# A nanobody against a U-box domain-containing protein

Target, a U-box domain-containing protein from Pentapetalae: MSELIFCLLAQLCSCADGRAQFLAHSGGMAVVSKRILRVSAVVDDRAVHIFGLIAKFSATKEVLHEMLKVGAVSKLCMVLQADCAKYLKDKVREMLRMHASAWNNSPCIQVYLLTRYPMLQF

Starting nanobody (both chains are numbered sequentially): DVQLVESGGGLVQAGGSLRVSCAASGRTSSILVMGWFRQAPGKEREFVAAILWLIGKTYYADSVKGRFTISRDSAKNTVYLQMNSLKPEDTAVYYCAAIVYLNDGLLDSDDAYDYWGQGTQVTVSS

Here is the predicted structure of the unmutated complex.
Amino acid sequence: MSELIFCLLAQLCSCADGRAQFLAHSGGMAVVSKRILRVSAVVDDRAVHIFGLIAKFSATKEVLHEMLKVGAVSKLCMVLQADCAKYLKDKVREMLRMHASAWNNSPCIQVYLLTRYPMLQF
Amino acid sequence: DVQLVESGGGLVQAGGSLRVSCAASGRTSSILVMGWFRQAPGKEREFVAAILWLIGKTYYADSVKGRFTISRDSAKNTVYLQMNSLKPEDTAVYYCAAIVYLNDGLLDSDDAYDYWGQGTQVTVSS
């Protein structure tokens, strides 16, 4: 069920009108975000793809802030730390790089840095 | 884009102290890490110290621990390297570097750093 739903949501977000309708619904990004690393690799792939389309084509200041607020950016950081396929981590890194100005000073990125660099802690 | 400019290098006697500075300009709100590297003539560039910009957590190469202190002034977008108990082996060009874009690199690897200064010469005479 969740896999089919996320495939349909990803298809919806593939065009400008569908993506706008998805973003207009309160809670849409929150629902997608919460399922990352909770259901299956197919859901993770489709969720990251949905956020990738949003980050590339609909990245207004308000949308980028909402991604922080609903925990989507935090989940993307968790994907980098999880046992996920390299191609998926690459997509996440691209998003985080694309919007470094909006997200780098957030607590979730700063916590990720602390966990990423433990081997150099003296 | 981030521009880095080092200053404060010079000649100092062994056992002395020197502070070098690195001023960042441009999109400084995107900086994740500031670091110092050094390169002596005929040697590979080596890691000296790094600081996580927002949190202030510091990291040091073993060869400088206890002698060097990295710090920052976030209001001035400036990172400092206070070098005490200097030895002739510390003679090198000191480079400031910044990480802006998340990557797989280690803090002590120069390929993790996106932006580099031109360097400032530190010479320690015996």
């Amino acid at each position: 069920m969740s896999e089919l739903i996320f495939c349909l949501l990803a298809q919806l977000c593939s065009c400008a009108d569908g993506r706008a309708q998805f973003l207009a619904h309160s809670g849409g990004m929150a629902v997608v975000s919460k399922r990352i690393l909770r259901v299956s690799a197919v859901v993770d792939d489709r969720a990251v793809h949905i956020f990738g389309l949003i980050a590339k084509f609909s990245a207004t200041k308000e949308v980028l802030h909402e991604m922080l607020k609903v925990g989507a950016v935090s989940k993307l950081c968790m994907v980098l730390q999880a046992d996920c396929a390299k191609y998926l981590k690459d997509k996440v890194r691209e998003m985080l790089r694309m919007h470094a100005s909006a997200w780098n000073n957030s607590p979730c990125i700063q916590v990720y840095l602390l966990t990423r660099y433990p081997m150099l802690q003296f | 884009d981030v521009q880095l400019v080092e200053s404060g290098g010079g000649l100092v006697q062994a056992g002395g102290s020197l502070r070098v500075s690195c001023a960042a300009s441009g999109r400084t709100s995107s900086i994740l890490v500031m670091g110092w590297f050094r390169q002596a003539p005929g040697k590979e560039r080596e890691f000296v110290a790094a600081i996580l910009w927002l949190i202030g957590k510091t990291y040091y190469a073993d060869s400088v621990k206890g002698r060097f202190t990295i710090s920052r002034d976030s209001a001035k977008n400036t990172v400092y390297l206070q070098m005490n108990s200097l030895k002739p082996e510390d003679t090198a060009v000191y480079y400031c570097a910044a990480i802006v874009y998340l990557n797989d690199g280690l803090l002590d690897s120069d390929d993790a750093y996106d932006y580099w200064g031109q360097g400032t010469q530190v010479t320690v005479s015996s």

All structures and effects on binding described here were computed with a model, and none was measured.

## The binder's leucines in CDR3 and CDR1

The first mutant carried L102F, in CDR3, and its predicted binding was reduced relative to the starting design. The binder's Leu102 had rested against the target's Leu96 and Tyr112, with a backbone hydrogen bond to Arg97. Phenylalanine kept all of this and also reached the target's Leu80 and Ile109. Over in CDR2, the binder's Tyr59 picked up the target's Tyr117, while its Lys57 lost the target's Gln121. Touching more hydrophobic residues did not help, perhaps because a rigid ring fitted less comfortably among them than an aliphatic chain.

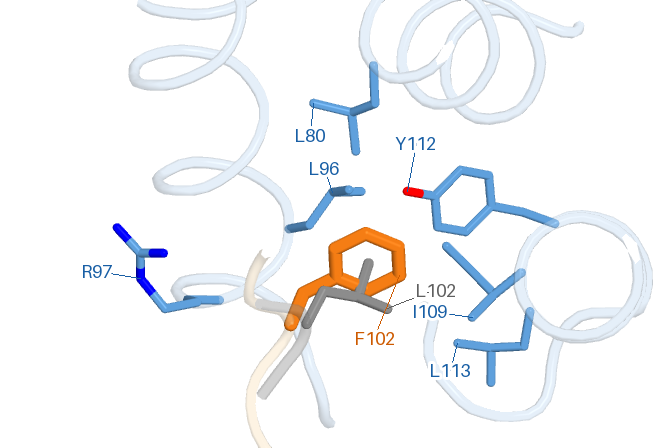
L102F near the target's Leu80, Leu96, Ile109 and Tyr112, with the old side chain gray, the new one orange and target residues blue. Each close-up shows one of several predicted models, with close polar atoms joined by dashes; the text goes by what most predictions agree on, which may be fewer bonds.

Pairing L32I in CDR1 with L106P in CDR3 also reduced predicted binding. The binder's Leu32 lay against the target's Asn104 and Leu113, and isoleucine met the same two residues. Its Leu106 had only grazed the target's Arg116, and proline made similarly faint contact with Arg116 and Tyr117. Elsewhere the binder's Leu102 gained the target's Leu113, and its Lys57 again lost Gln121. These small shifts did not explain the loss or show which swap caused it.

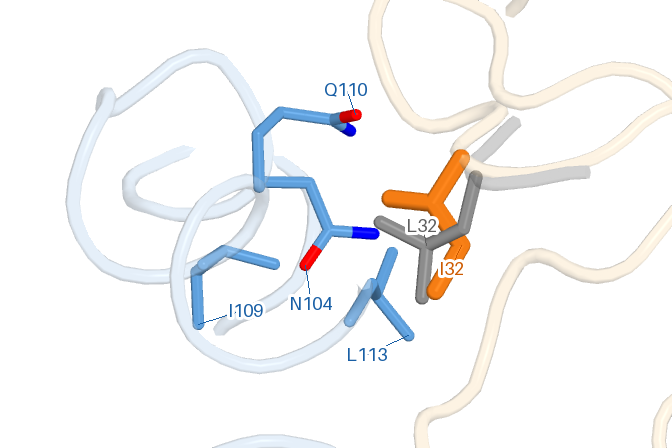
L32I beside the target's Asn104, Ile109, Gln110 and Leu113.

With L32N and L106V together, predicted binding was greatly reduced. The model could not place this mutant on the target with confidence, so there were no new contacts to read. Asparagine is about the size of leucine but polar, and would plausibly be a poor partner for the target's Leu113, although the valine may have contributed too.

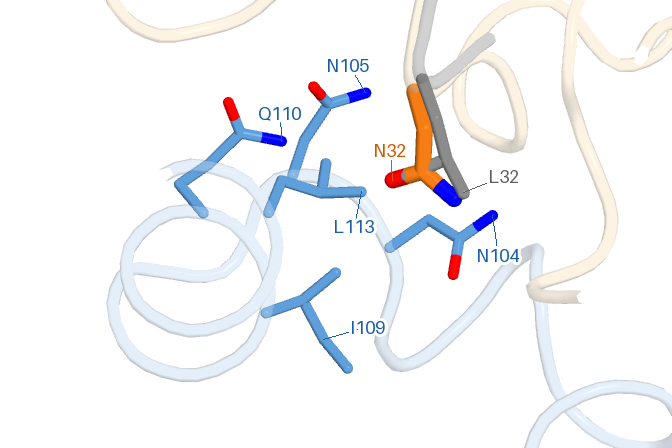
L32N with the target's Asn104, Asn105 and Leu113.

The next mutant combined L32W with two CDR3 swaps, Y101W and N103S, and predicted binding again fell steeply. The binder's Tyr101 had lain against the target's Arg97 and Ala100, while its Asn103 had just brushed Arg97 and Arg116. No reliable arrangement emerged for the mutant. Two bulky indole rings at positions already in contact might have crowded the interface, but the three swaps could not be separated.

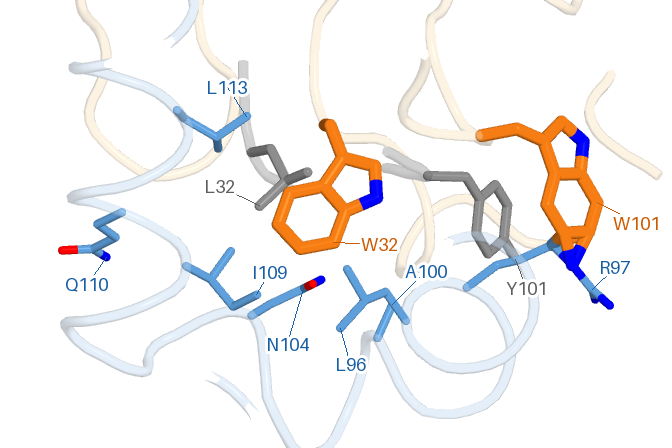
L32W and Y101W among the target's Arg97, Ala100, Asn104 and Leu113.

## Around the target's Asn104 and Leu114

S30F, alone in CDR1, greatly improved predicted binding, and this mutant became the running best. The binder's Ser30 had made a hydrogen bond to the target's Ser101 and another, through the backbone, to Asn104. Phenylalanine gave up the first, kept the second, and spread its ring over the target's Ala100, Ser101 and Asn104, where a helix runs into a loop. The binder's Tyr59 also gained the target's Tyr117, and its Leu102 gained Ile109. Covering this patch of mostly small side chains was apparently worth more than one hydrogen bond.

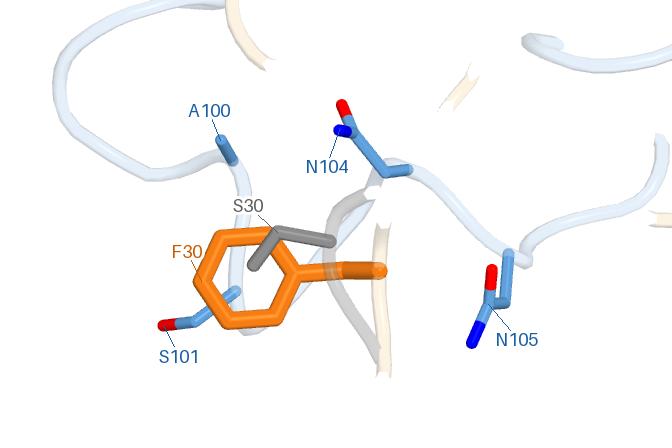
S30F next to the target's Ala100, Ser101, Asn104 and Asn105.

On that Phe30 background, L32T, I55Y and G105Q, one swap in each CDR, sharply reduced predicted binding. In the running best, the binder's Ile55 touched the target's Gln110 and Leu114, and its Gly105 made a backbone hydrogen bond to Arg116. The mutant's placement was too uncertain to interpret. Threonine offers less hydrophobic surface than leucine, tyrosine needs more room than isoleucine, and glutamine restricts a backbone that glycine leaves flexible, so any of the three could have been responsible.

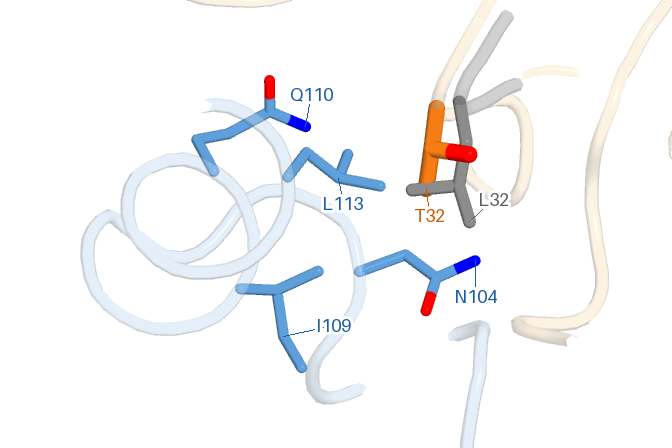
L32T with the target's Asn104, Gln110 and Leu113.

Predicted binding was also much reduced by L52V and Y59K in CDR2 together with L102V. The binder's Leu52 had contacted the target's Leu114 and Tyr117, whereas valine met Leu120 instead. Lysine at 59 lost the tyrosine's contact with the target's Tyr117 and scarcely reached Leu120. Valine at 102 retained the target's Leu96, Ile109 and Tyr112 but lost the backbone hydrogen bond to Arg97.

The surroundings rearranged as well. The binder's Ile55 left the target's Gln110, its Lys57 met Phe122, and its Thr58 and Gly105 formed backbone hydrogen bonds to Gln121 and Tyr117, respectively. I would suspect that stripping hydrophobic bulk from three places let the nanobody settle into a poorer fit.

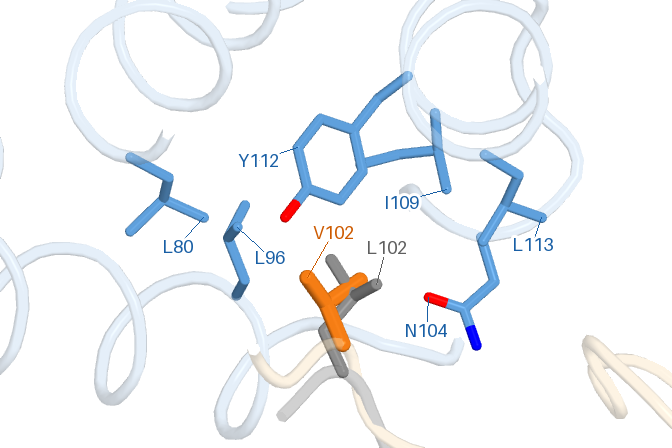
L102V among the target's Leu96, Ile109, Tyr112 and Leu113.

I55A in CDR2, with D114S in CDR3, reduced predicted binding. Alanine hardly reached the target's Gln110 and Leu114, which isoleucine had covered. The binder's Asp114 had been at the very edge of contact with the target's Arg97, and serine had no lasting partner. The binder's Tyr59 gained the target's Leu120. Lost packing at 55 seemed the likelier cause, though removing a negative charge near an arginine could also have cost something.

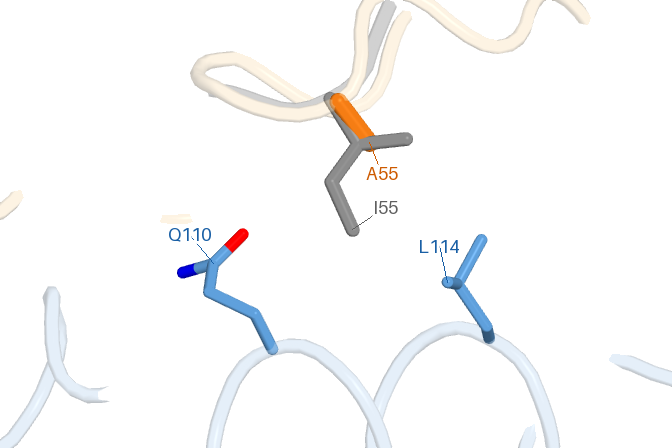
I55A opposite the target's Gln110 and Leu114.

## CDR1 along the target's loop

The single swap S29N left predicted binding essentially unchanged, and the running best kept its serine. Both versions of this binder residue made a backbone hydrogen bond to the target's Asn105. An interaction of that kind need not depend on the side chain, which probably explains the indifference.

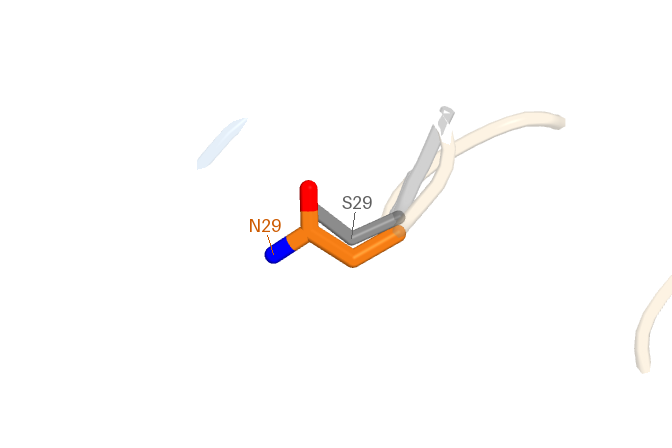
S29N, with no target residue close enough to be drawn.

F30N brought a large reduction in predicted binding. Asparagine kept the backbone hydrogen bond to the target's Asn104, still touched Ala100 and restored a hydrogen bond to Ser101, but it lacked the ring's packing on Ser101 and Asn104. Farther off, the binder's Leu54 lost the target's Asn105 and its Asp104 lost Arg93. Its Leu102 gained the target's Leu80 and Leu113 while dropping the backbone bond to Arg97. In this background, then, the ring outperformed both small polar residues, presumably by covering more surface.

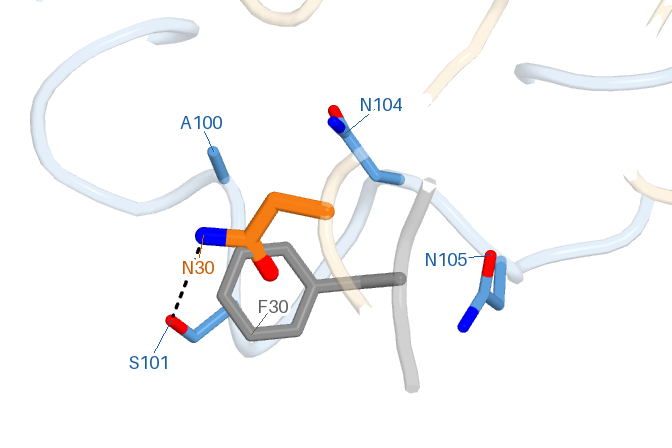
F30N beside the target's Ala100, Ser101 and Asn104.

## CDR2, CDR3 and the target's C-terminal stretch

L54K in CDR2 and L102I in CDR3 together improved predicted binding, and both were carried into the running best. Lysine met the target's Asn105 and Gln110 just as leucine had. Isoleucine kept the target's Leu96 and Tyr112 and the backbone bond to Arg97, but no longer touched Ile109. The contacts thus gave no clear reason for the gain. Lysine may suit two polar neighbors better, or isoleucine may fit its site more snugly, but neither swap was tried alone.

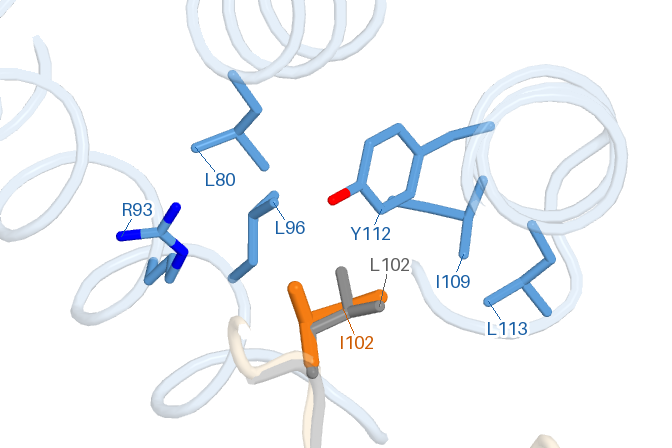
L102I among the target's Leu80, Leu96, Ile109 and Tyr112.

A mutant with F30S and V33T in CDR1 and I55R in CDR2 improved predicted binding further and took over as the running best. Serine at 30 kept only the backbone hydrogen bond to the target's Asn104. The binder's Val33 had lightly touched the target's Tyr117, and threonine had no steady contact. Arginine at 55 stayed on the target's Leu114 but left Gln110.

Around these swaps, the binder's Leu52 and Tyr59 both lost the target's Tyr117, and its Lys54 lost Asn105. In exchange, its Tyr59 met the target's Met119 and Leu120, and its Lys57 also reached Leu120. This shift toward a hydrophobic patch may have outweighed the loss of the Phe30 ring. The result did not show that serine itself was the better residue at 30.

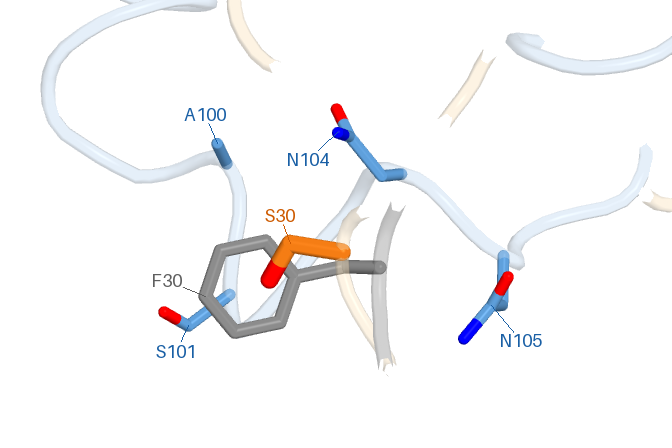
F30S with the target's Ala100, Ser101, Asn104 and Asn105.

Reversing a charge in CDR3 with D108K greatly reduced predicted binding. The binder's Asp108 had only skimmed the target's Met119, and lysine was equally marginal at Gln121. The larger changes were in CDR2, where the binder's Lys57 and Tyr59 lost their newly acquired contacts with the target's Met119 and Leu120. Its Leu52 returned to the target's Tyr117, and its Arg55 met Gln110. The aspartate may have acted indirectly, by supporting the loop arrangement or offsetting nearby positive charges.

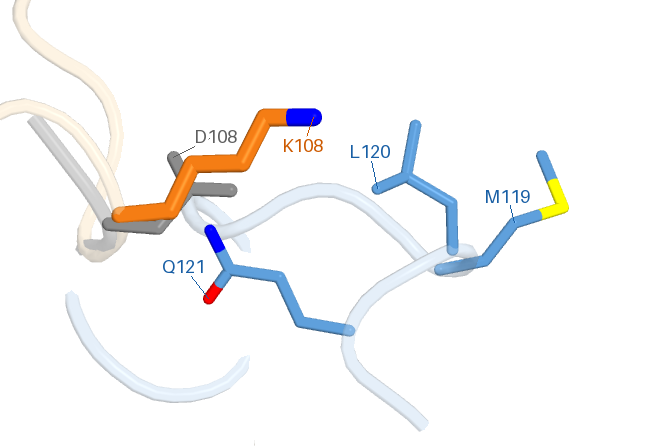
D108K near the target's Met119, Leu120 and Gln121.

When R55I was made by itself, predicted binding was reduced. Isoleucine contacted the target's Gln110 as well as Leu114, and the binder's Tyr59 regained Tyr117, but its Leu106 and Leu107 both lost the target's Met119. This isolated a benefit of Arg55 in this background. Arginine's long aliphatic stem can rest on a leucine while its charged tip stays in water, and it may have favored an orientation that kept CDR3 on Met119.

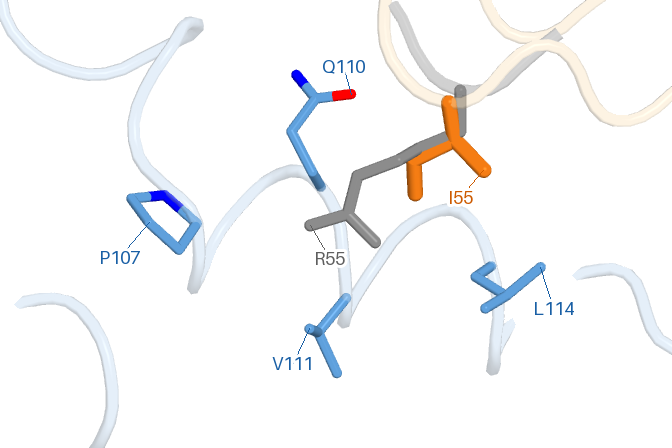
R55I beside the target's Pro107, Gln110, Val111 and Leu114.

S29N, now made on the running best containing Arg55, again produced no appreciable change in predicted binding and was not kept. The backbone hydrogen bond to the target's Asn105 persisted, so the two side chains looked interchangeable in both backgrounds.

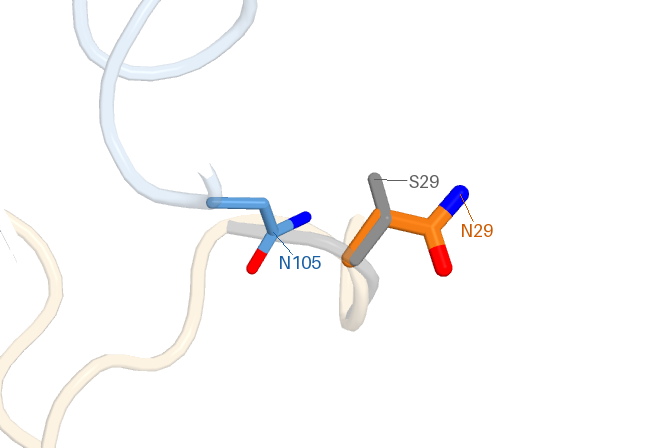
S29N next to the target's Asn105.

## What the target wants from a binder

The best design overall differed from the start by V33T, L54K, I55R and L102I, with position 30 back at serine. Its predicted binding was greatly improved over the start, and its interface was modelled with confidence.

Final nanobody: DVQLVESGGGLVQAGGSLRVSCAASGRTSSILTMGWFRQAPGKEREFVAAILWKRGKTYYADSVKGRFTISRDSAKNTVYLQMNSLKPEDTAVYYCAAIVYINDGLLDSDDAYDYWGQGTQVTVSS

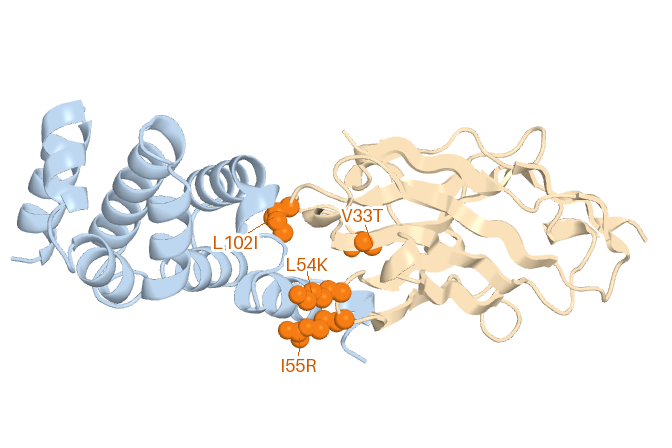
The whole final complex, with the target pale blue, the binder pale orange and side chains that differ from the start as orange spheres.

The predictions favored a binder that covers several hydrophobic patches and secures them with backbone hydrogen bonds. In CDR3, that meant an aliphatic residue at 102, leucine or isoleucine, against the target's Leu96 and Tyr112, with the binder's Tyr101 over Arg97 and Ala100. Backbone bonds tied binder positions 29, 30 and 100 to the target's Asn104 and Asn105, and positions 103 to 105 to Arg116.

Toward the target's C terminus, the favored arrangement put the binder's Leu52, Lys57, Tyr59, Leu106 and Leu107 over the surface formed by Leu114, Met119 and Leu120. Arginine was preferred to isoleucine at binder position 55, and lysine at 54 was part of a favorable pair. Phenylalanine at 30 helped considerably when tested alone, though the best design did without it, and position 29 accepted serine or asparagine.

The clearest things to avoid, by these predictions, were phenylalanine at binder position 102, asparagine in place of Phe30 and lysine in place of Asp108, even though that aspartate hardly touched the target. Keeping the binder's Leu32 against the target's Leu113 and not shortening the CDR2 side chains also looked prudent, although that evidence came only from mutants with several swaps.